The target in this section is L-2-amino-thiazoline-4-carboxylic acid hydrolase from a Chloroflexota bacterium, of which the sequence shown may be a single domain: MKSYNISPEKRAQMMALLAMAWDGQWFLKVCDAHGWEEATRLNAQVRASFGRIEMRRILRALGKRRADDLGDAARILYTYFQEVLAAGFDADFVMAETRLEITVTRCAALWGAKRAGFERHEQACIACRGLWHAYFEILLPDRPVKAEMREQMGCGAGRCKIVIEKGRVYDDQR

The binder is a 63-residue minibinder, and the design from which the work began was: MKVKFSKNDDGYLILARKLYKIKELSEDDNDEVVKEMMKDAKEILKKRNTPAAKKVIKIIDKL

Computed backbone of the complex, before any changes:
Amino acid sequence: MKSYNISPEKRAQMMALLAMAWDGQWFLKVCDAHGWEEATRLNAQVRASFGRIEMRRILRALGKRRADDLGDAARILYTYFQEVLAAGFDADFVMAETRLEITVTRCAALWGAKRAGFERHEQACIACRGLWHAYFEILLPDRPVKAEMREQMGCGAGRCKIVIEKGRVYDDQR
Amino acid sequence: MKVKFSKNDDGYLILARKLYKIKELSEDDNDEVVKEMMKDAKEILKKRNTPAAKKVIKIIDKL
């Protein structure tokens, strides 16, 4: 029996959609069975764990064990967003010597929050904060960073802005 | 109508984020994956019967 032909691009898009739907259905079923607070807690754990897996996989694909420095980490993460997550996430990276700024212009939370007139954005971004930390735990395991969400589209801003800086808090222990 | 979300309402915002991302990945408005997700989400949200849950239902109806 000969299969129908599906282009590599359509296969990638279908797998991305199915993966997101799988995640969404699990979230819904946990909400229904165990309540929304528990689902939120578990979702944050899942996102952090998956973020670590994502970084391990891109590092393996690049033949690296870790990023060389913050600039290299920024480039690796940008490569992942551009080459693997191409659909559904638009972000610009601006790199300085000790500071990375990520500007996100498309986000599901913006769409939902604006439509509903949501006023509380901090709690909606808990999973995102964990995700940025999880990424850099893998990319820069010996060099802790501070990740801060400065602007959030869920609050009416036109973008999300994340600032990643080398952790000055840890310098006292050298 | 403005609705102030409490800590217990974070799941609604997370759901809206997931549904928007699924919608962005779909090829058309009648995608069966999107339809099934929206149907299931609305059923569960209606059990909550809170102003926040009703707001998210309105979001789903616009997706």
């Amino acid at each position: 029996m000969k299969s129908y032909n599906i282009s590599p691009e359509k296969r990638a898009q279908m797998m991305a959609l199915l993966a997101m739907a799988w995640d969404g259905q699990w979230f819904l079923k946990v909400c229904d069975a165990h309540g929304w607070e528990e689902a939120t807690r578990l979702n944050a754990q899942v996102r952090a764990s998956f973020g670590r897996i994502e970084m391990r996989r891109i590092l393996r694909a690049l033949g690296k064990r870790r990023a060389d420095d913050l600039g290299d980490a920024a480039r690796i993460l940008y490569t992942y967003f551009q080459e693997v997550l191409a659909a559904g996430f638009d972000a610009d990276f601006v790199m300085a010597e000790t500071r990375l700024e990520i500007t996100v212009t498309r986000c599901a939370a913006l769409w939902g929050a604006k439509r509903a007139g949501f006023e509380r954005h901090e709690q909606a971004c808990i999973a995102c904060r964990g995700l940025w930390h999880a990424y850099f735990e893998i990319l820069l395991p010996d060099r802790p960073v501070k990740a801060e969400m400065r602007e959030q589209m869920g609050c009416g801003a036109g973008r999300c802005k994340i600032v990643i800086e080398k952790g000055r808090v840890y310098d006292d222990q050298r | 109508m403005k609705v102030k979300f409490s800590k217990n309402d974070d799941g609604y915002l997370i759901l809206a984020r997931k549904l928007y991302k699924i919608k962005e990945l779909s090829e058309d408005d009648n995608d069966e994956v999107v339809k099934e997700m929206m149907k299931d989400a609305k059923e569960i949200l209606k059990k909550r019967n809170t102003p926040a849950a009703k707001k998210v239902i309105k979001i789903i109806d616009k997706l």

The binding site on the target was largely helical. Small residues (A16, A21, A108, A109, A116) lay among larger nonpolar and aromatic ones (L17, M20, F27, L28, W36, W111), with F118, E119 and H121 in a loop at one edge. Charged residues, among them D23, K29, D32 and R115, were interspersed. The first binder helix ran across much of this surface, the second covered the region around L28 and W36, and the third reached R115 and A116. Structures and effects alike were computed, the effects from scores of the modelled interface, and nothing was tested by experiment. Each round was compared with the running best, which at first was the starting design.

The first round combined D10P and K21Y, both in the first binder helix. D10 had packed against Q123 of the target, and K21 had made only slight contact with M20 and A108. Once D10P and K21Y were in the sequence, affinity was predicted to be lower, and the running best was kept. P10 touched H121 as well as Q123, and Y21 packed more fully on M20 and A108, but K2 lost its packing on E119 and I44 its packing on W36. The contacts do not show which edit was responsible.

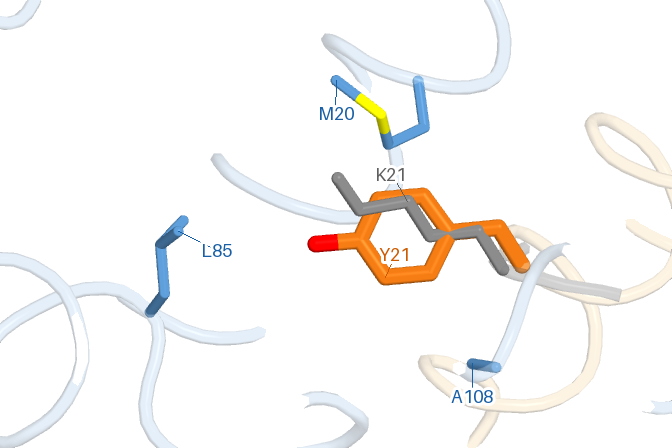
K21Y beside target residues M20, L85 and A108, with the old side chain in gray, the new one in orange and the target in blue. Dashes in these pictures mark polar contacts in a single prediction; the text counts only contacts that most of the models share.

The next round paired K21Y with K35L. K35, in the second helix, had no steady contact with the target, while K21 was the same lightly engaged lysine as before. Predicted affinity for the target after K21Y and K35L was reduced, and neither edit was carried forward. Y21 packed on M20, A87 and A109, and L35 still touched nothing steadily. The added contacts at position 21 therefore leave the result unexplained.

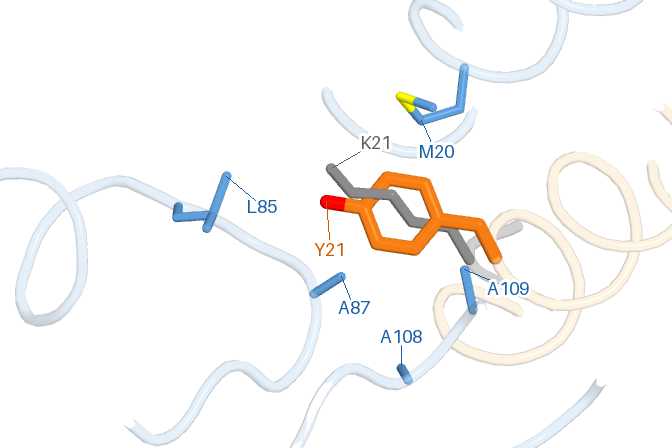
K21Y beside target residues M20, L85, A87, A108 and A109.

E36Q and I59P were then tried together. E36 had brushed Q25, whereas I59, in the third helix, had packed against R115, A116 and F118. What happened to binding with E36Q and I59P, in the model, was that it went down by a large margin, and the running best stood. Neither new side chain could be placed reliably. Proline lacks the backbone N–H that a helix normally uses, so P59 probably disturbed the third helix.

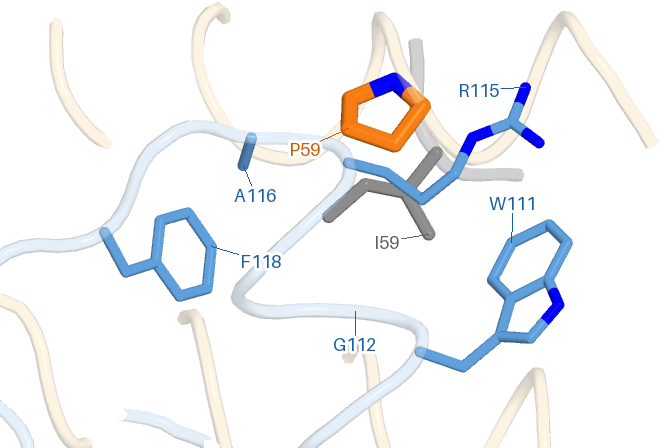
I59P, laid onto the earlier design's pose, near target residues W111, G112, R115, A116 and F118.

Y20E and K21S changed neighboring residues of the first helix. Y20 had packed on A108 and W111, and K21 had touched M20 and A108 lightly. With Y20E and K21S, the association of the binder with the target was predicted to deteriorate severely, and the edits were dropped. E20 kept A108 and formed a salt bridge with R115, but no longer packed on W111; S21 stayed a marginal contact. The new charge pair apparently did not repay the loss of the aromatic ring.

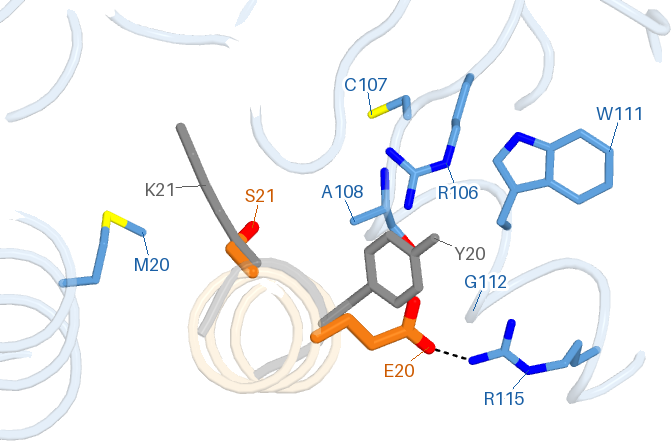
Y20E and K21S among target residues M20, R106, C107, A108, W111, G112 and R115.

Another round joined K4Y to K7R. K4 had lain close to R120, a residue of like charge, and K7 had just reached Q123. Once K4Y and K7R were in the sequence, affinity was predicted to be far lower, so the running best did not change. Neither replacement had a dependable position in the model. K4Y removed a like-charge approach and K7R preserved the charge, so simple electrostatics does not explain the loss.

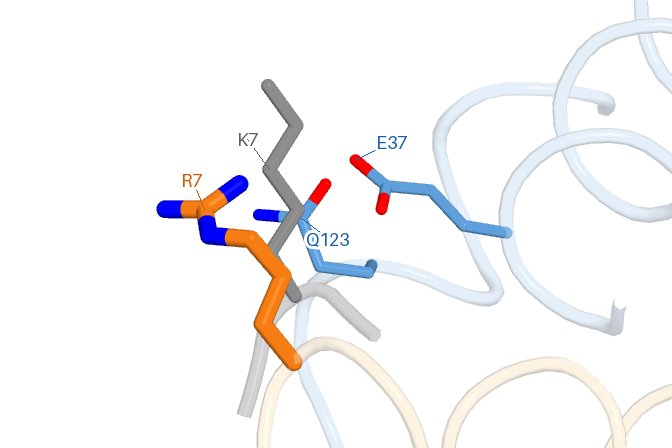
K7R near target residues E37 and Q123.

K2Y and L13M came next. K2 had packed on E119 from the binder's first loop, and L13 had packed on F118 and A124. Predicted affinity for the target after K2Y and L13M was greatly reduced, and both edits were set aside. M13 kept its contacts and added H121, while Y2 only grazed E119 and R120. Loss of the positive charge beside E119 may have contributed, although the edits were not separated.

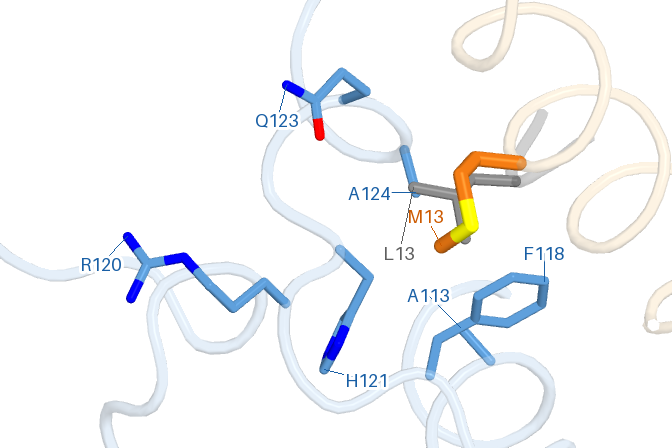
L13M near target residues A113, F118, R120, H121, Q123 and A124.

In the round with S26I and D40E, S26 had made a faint contact with L17, and D40 had formed a hydrogen bond to Q25 and a salt bridge with K29. What happened to modelled binding with S26I and D40E was that it went down sharply, leaving the running best in place. No confident contacts could be assigned to I26 or E40. Glutamate keeps the charge of aspartate but is longer, and this position may not accommodate the extra length.

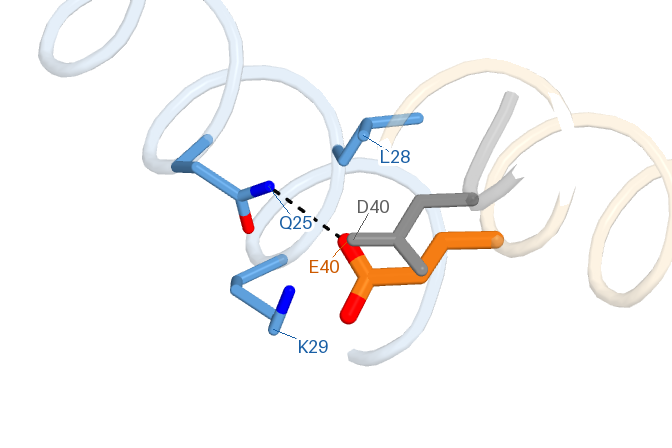
D40E near target residues Q25, L28 and K29.

F5L and K7D altered the edge of the interface near the F118 loop. F5 had packed on F118, and K7 had touched Q123 slightly. With F5L and K7D, the association with the target was predicted to deteriorate markedly, and the edits were not retained. L5 packed on F118 and H121, D7 made no steady contact, and Y20 and A52 gained packing on R115 and F118, respectively. As contacts were gained overall, the loss of the aromatic ring at position 5 is only a possible reason.

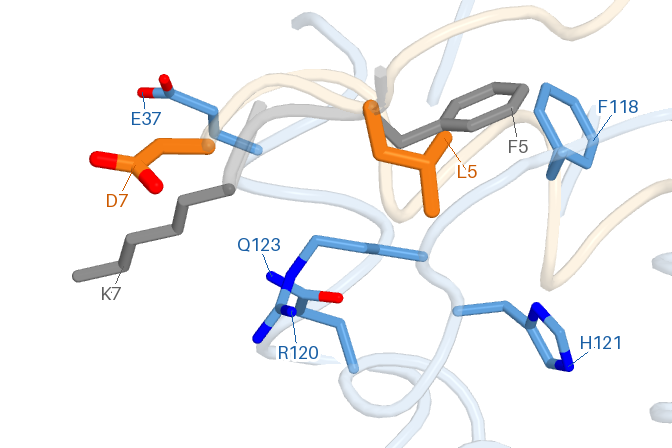
F5L and K7D near target residues E37, F118, R120, H121 and Q123.

L25M was then combined with M37D. L25 had packed on A16, L17, M20 and A87, and M37 on G24, Q25 and L28. Once L25M and M37D were in the sequence, affinity was predicted to be much lower, and the running best was retained. The model placed neither new residue with confidence. A likely contributor was the charge that D37 brought to a position previously filled by a nonpolar side chain.

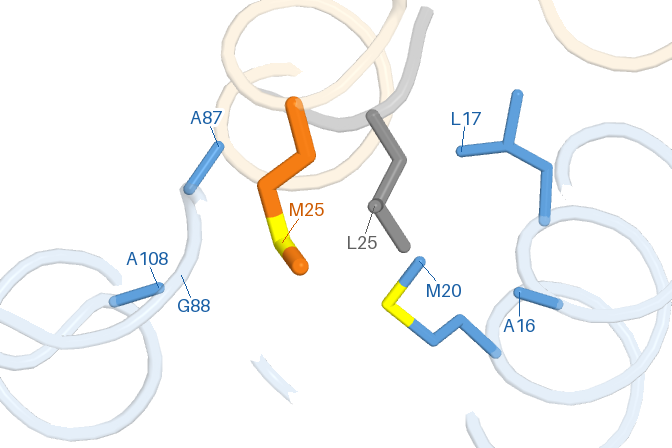
L25M near target residues A16, L17, M20, A87, G88 and A108.

K18L and L63I were introduced together. K18 had formed a salt bridge with D23, packed on F27 and hydrogen-bonded to N43; L63, at the end of the chain, had packed on W111. Predicted affinity for the target after K18L and L63I was strongly reduced, and the earlier design stayed in use. Neither new side chain was placed reliably. Leucine cannot pair with D23 or hydrogen-bond to N43, which probably accounts for some of the loss.

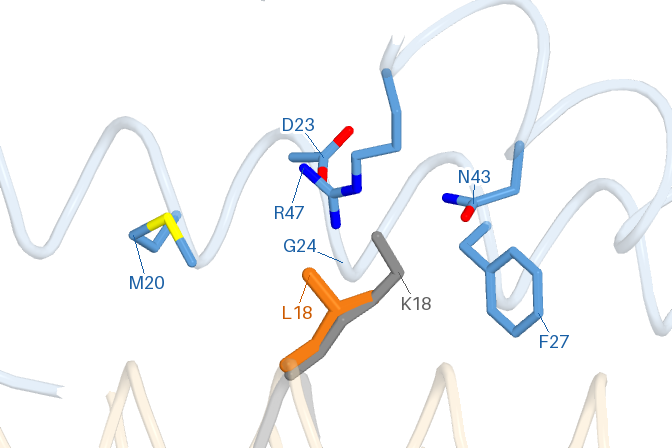
K18L near target residues M20, D23, G24, F27, N43 and R47.

The round with K47N and I59R returned to position 59. K47 had formed a salt bridge with D32, and I59 had packed on R115, A116 and F118. What happened to binding with K47N and I59R was that it was predicted to go down, and the running best was unchanged. N47 lost steady contact, and R59 packed on A116 and G117. Y20 and L63 gained packing on R115, and L63 also on A116. The lost charge pair with D32 offers a plausible reason.

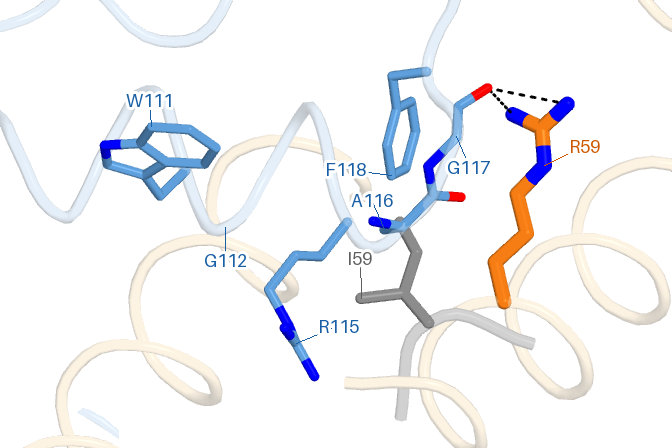
I59R near target residues W111, G112, R115, A116, G117 and F118.

L25M appeared again, now with M37S. The original residues had the contacts already described, L25 around L17 and M20 and M37 around G24 and L28. With L25M and M37S, the association was predicted to deteriorate heavily, and neither edit was kept. Again the model gave no trustworthy position for either residue. Serine is smaller and more polar than methionine and probably covers L28 poorly, but L25M was common to both rounds and was never isolated.

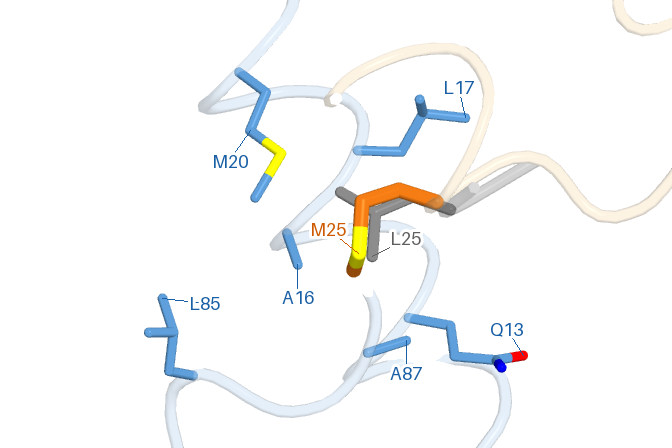
L25M near target residues Q13, A16, L17, M20, L85 and A87.

V3L and D31Q affected two loop residues with little contact, V3 near G117 and E119 and D31 near L17. Once V3L and D31Q were in the sequence, affinity was predicted to be far lower, and the running best remained as it was. The new side chains had no confident placement, and such slight original contacts do not explain so large an effect.

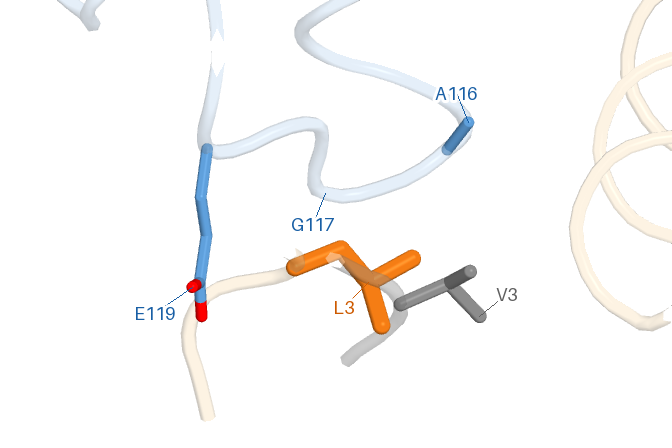
V3L, laid onto the earlier design's pose, near target residues A116, G117 and E119.

E24Q and L63T followed. E24 had lightly touched G88 and R106, and L63 had packed on W111. Predicted affinity for the target after E24Q and L63T was greatly reduced, so both were discarded. Q24 remained a light contact, now also with A108, and T63 hydrogen-bonded to R115. The binder shifted on the target, however, and the G11 backbone lost its hydrogen bond to T40. Threonine's smaller nonpolar surface may have been a poor substitute against W111.

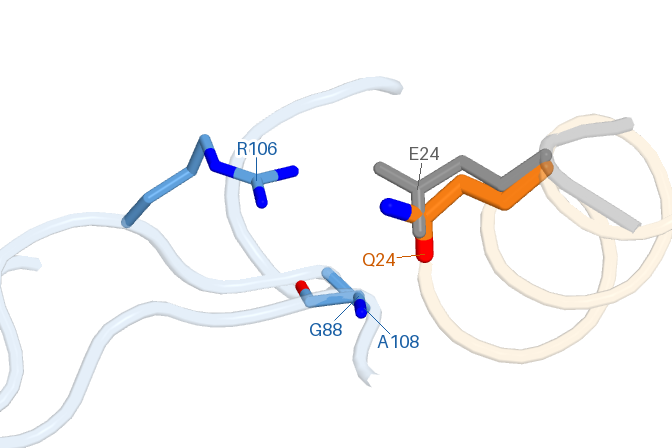
E24Q near target residues G88, R106 and A108.

K21Y was next paired with A16L. A16 had only touched G112, and K21 had its familiar slight contacts with M20 and A108. What happened to binding with A16L and K21Y was that it was predicted to go up, and the design carrying both became the running best. Y21 packed on M20 and A87, L16 lightly reached A116 as well as G112, and Y20 hydrogen-bonded to R115, although K2 lost its packing on E119. The larger nonpolar surface may have helped, but K21Y had fared worse with other partners, so the gain belongs to the pair.

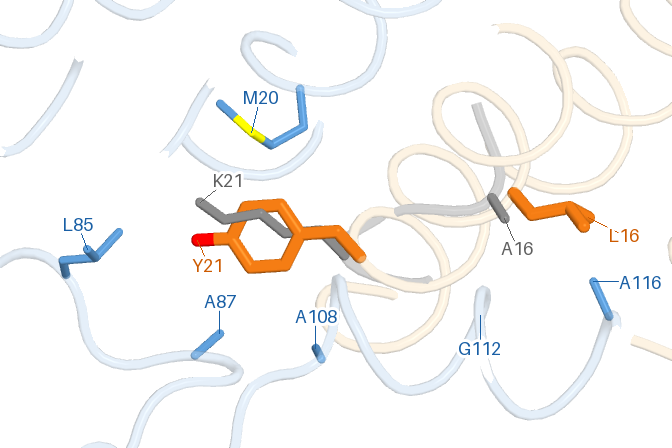
K21Y and A16L among target residues M20, L85, A87, A108, G112 and A116.

To this design, M38K and K62S were added. M38 had no steady contact, and K62 had slightly touched R115, which carries the same charge. With M38K and K62S, the association with the target was predicted to improve, and both edits joined the running best. K38 still made no steady contact. S62 hydrogen-bonded to R115, K2 formed a salt bridge with E119, and R17 packed on A108, while L25 lost A87. Relief of the like charge beside R115 is a reasonable, though untested, explanation.

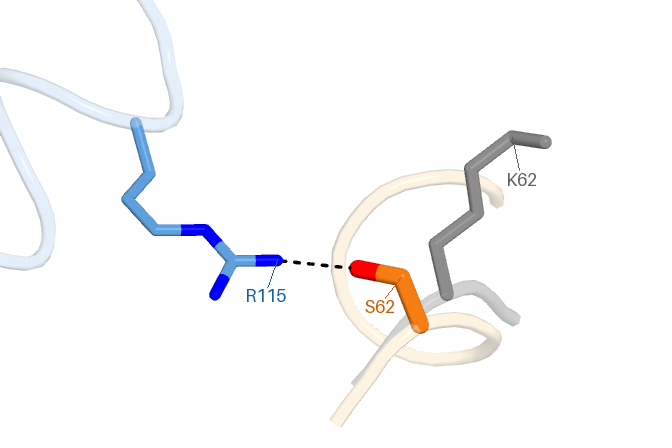
K62S beside target residue R115.

G11D and Y20R were then tested on the improved design. G11 had lightly touched F27, W36 and T40, and Y20 had packed on A108 and W111. Once G11D and Y20R were in the sequence, affinity was predicted to be far lower, and the running best was left intact. D11 packed on W36 and hydrogen-bonded to T40, and R20 still packed on A108 and W111. D10 gained contacts with F118, H121 and the backbone of E122, but K2 lost its salt bridge with E119 and L13 its packing on A124. Loss of the tyrosine ring may again have mattered.

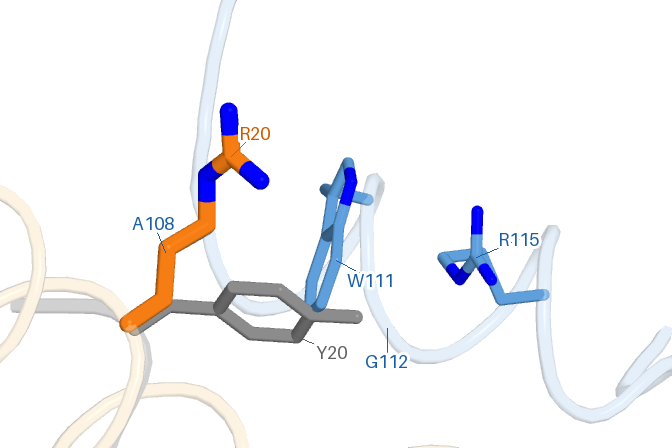
Y20R near target residues A108, W111, G112 and R115.

The best design overall was therefore the one carrying A16L, K21Y, M38K and K62S, predicted to bind far better than the starting design: MKVKFSKNDDGYLILLRKLYYIKELSEDDNDEVVKEMKKDAKEILKKRNTPAAKKVIKIIDSL

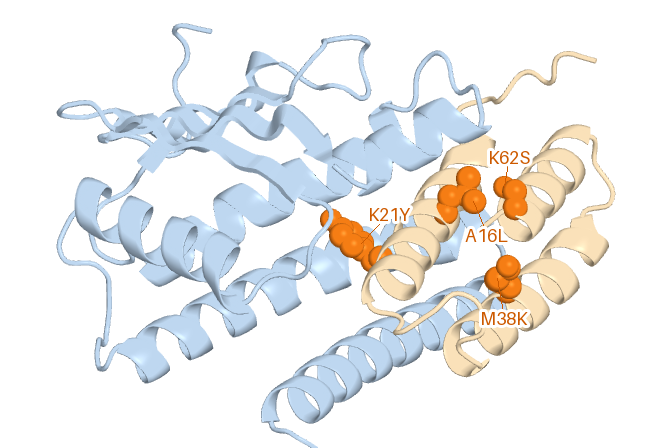
The whole final complex, with the target in pale blue, the binder in pale orange and the side chains that differ from the start as orange spheres.

Taken together, the predictions favored a binder that set nonpolar side chains against the target's helical surface and placed charges only where they had partners. In the final model, L25 and I22 covered the area around L17 and M20, Y12, L15, I44 and L45 packed on W36, and F5 and L13 met F118. Y20 suited A108 and W111: glutamate and arginine there both accompanied large losses, which argues for keeping an aromatic residue. At position 21, tyrosine was favorable only alongside A16L, so it is best regarded as dependent on its surroundings.

Among the polar contacts, K18 with D23 and N43, K47 with D32, and D40 with Q25 appeared worth preserving, and a positive charge at position 2 suited E119. Near R115, a small polar residue at position 62 looked preferable to lysine. The predictions advised against proline or arginine at position 59, where isoleucine was favored, and against polar replacements for M37. Because every round changed two residues, these preferences remain provisional, and several large losses had no explanation in the contacts.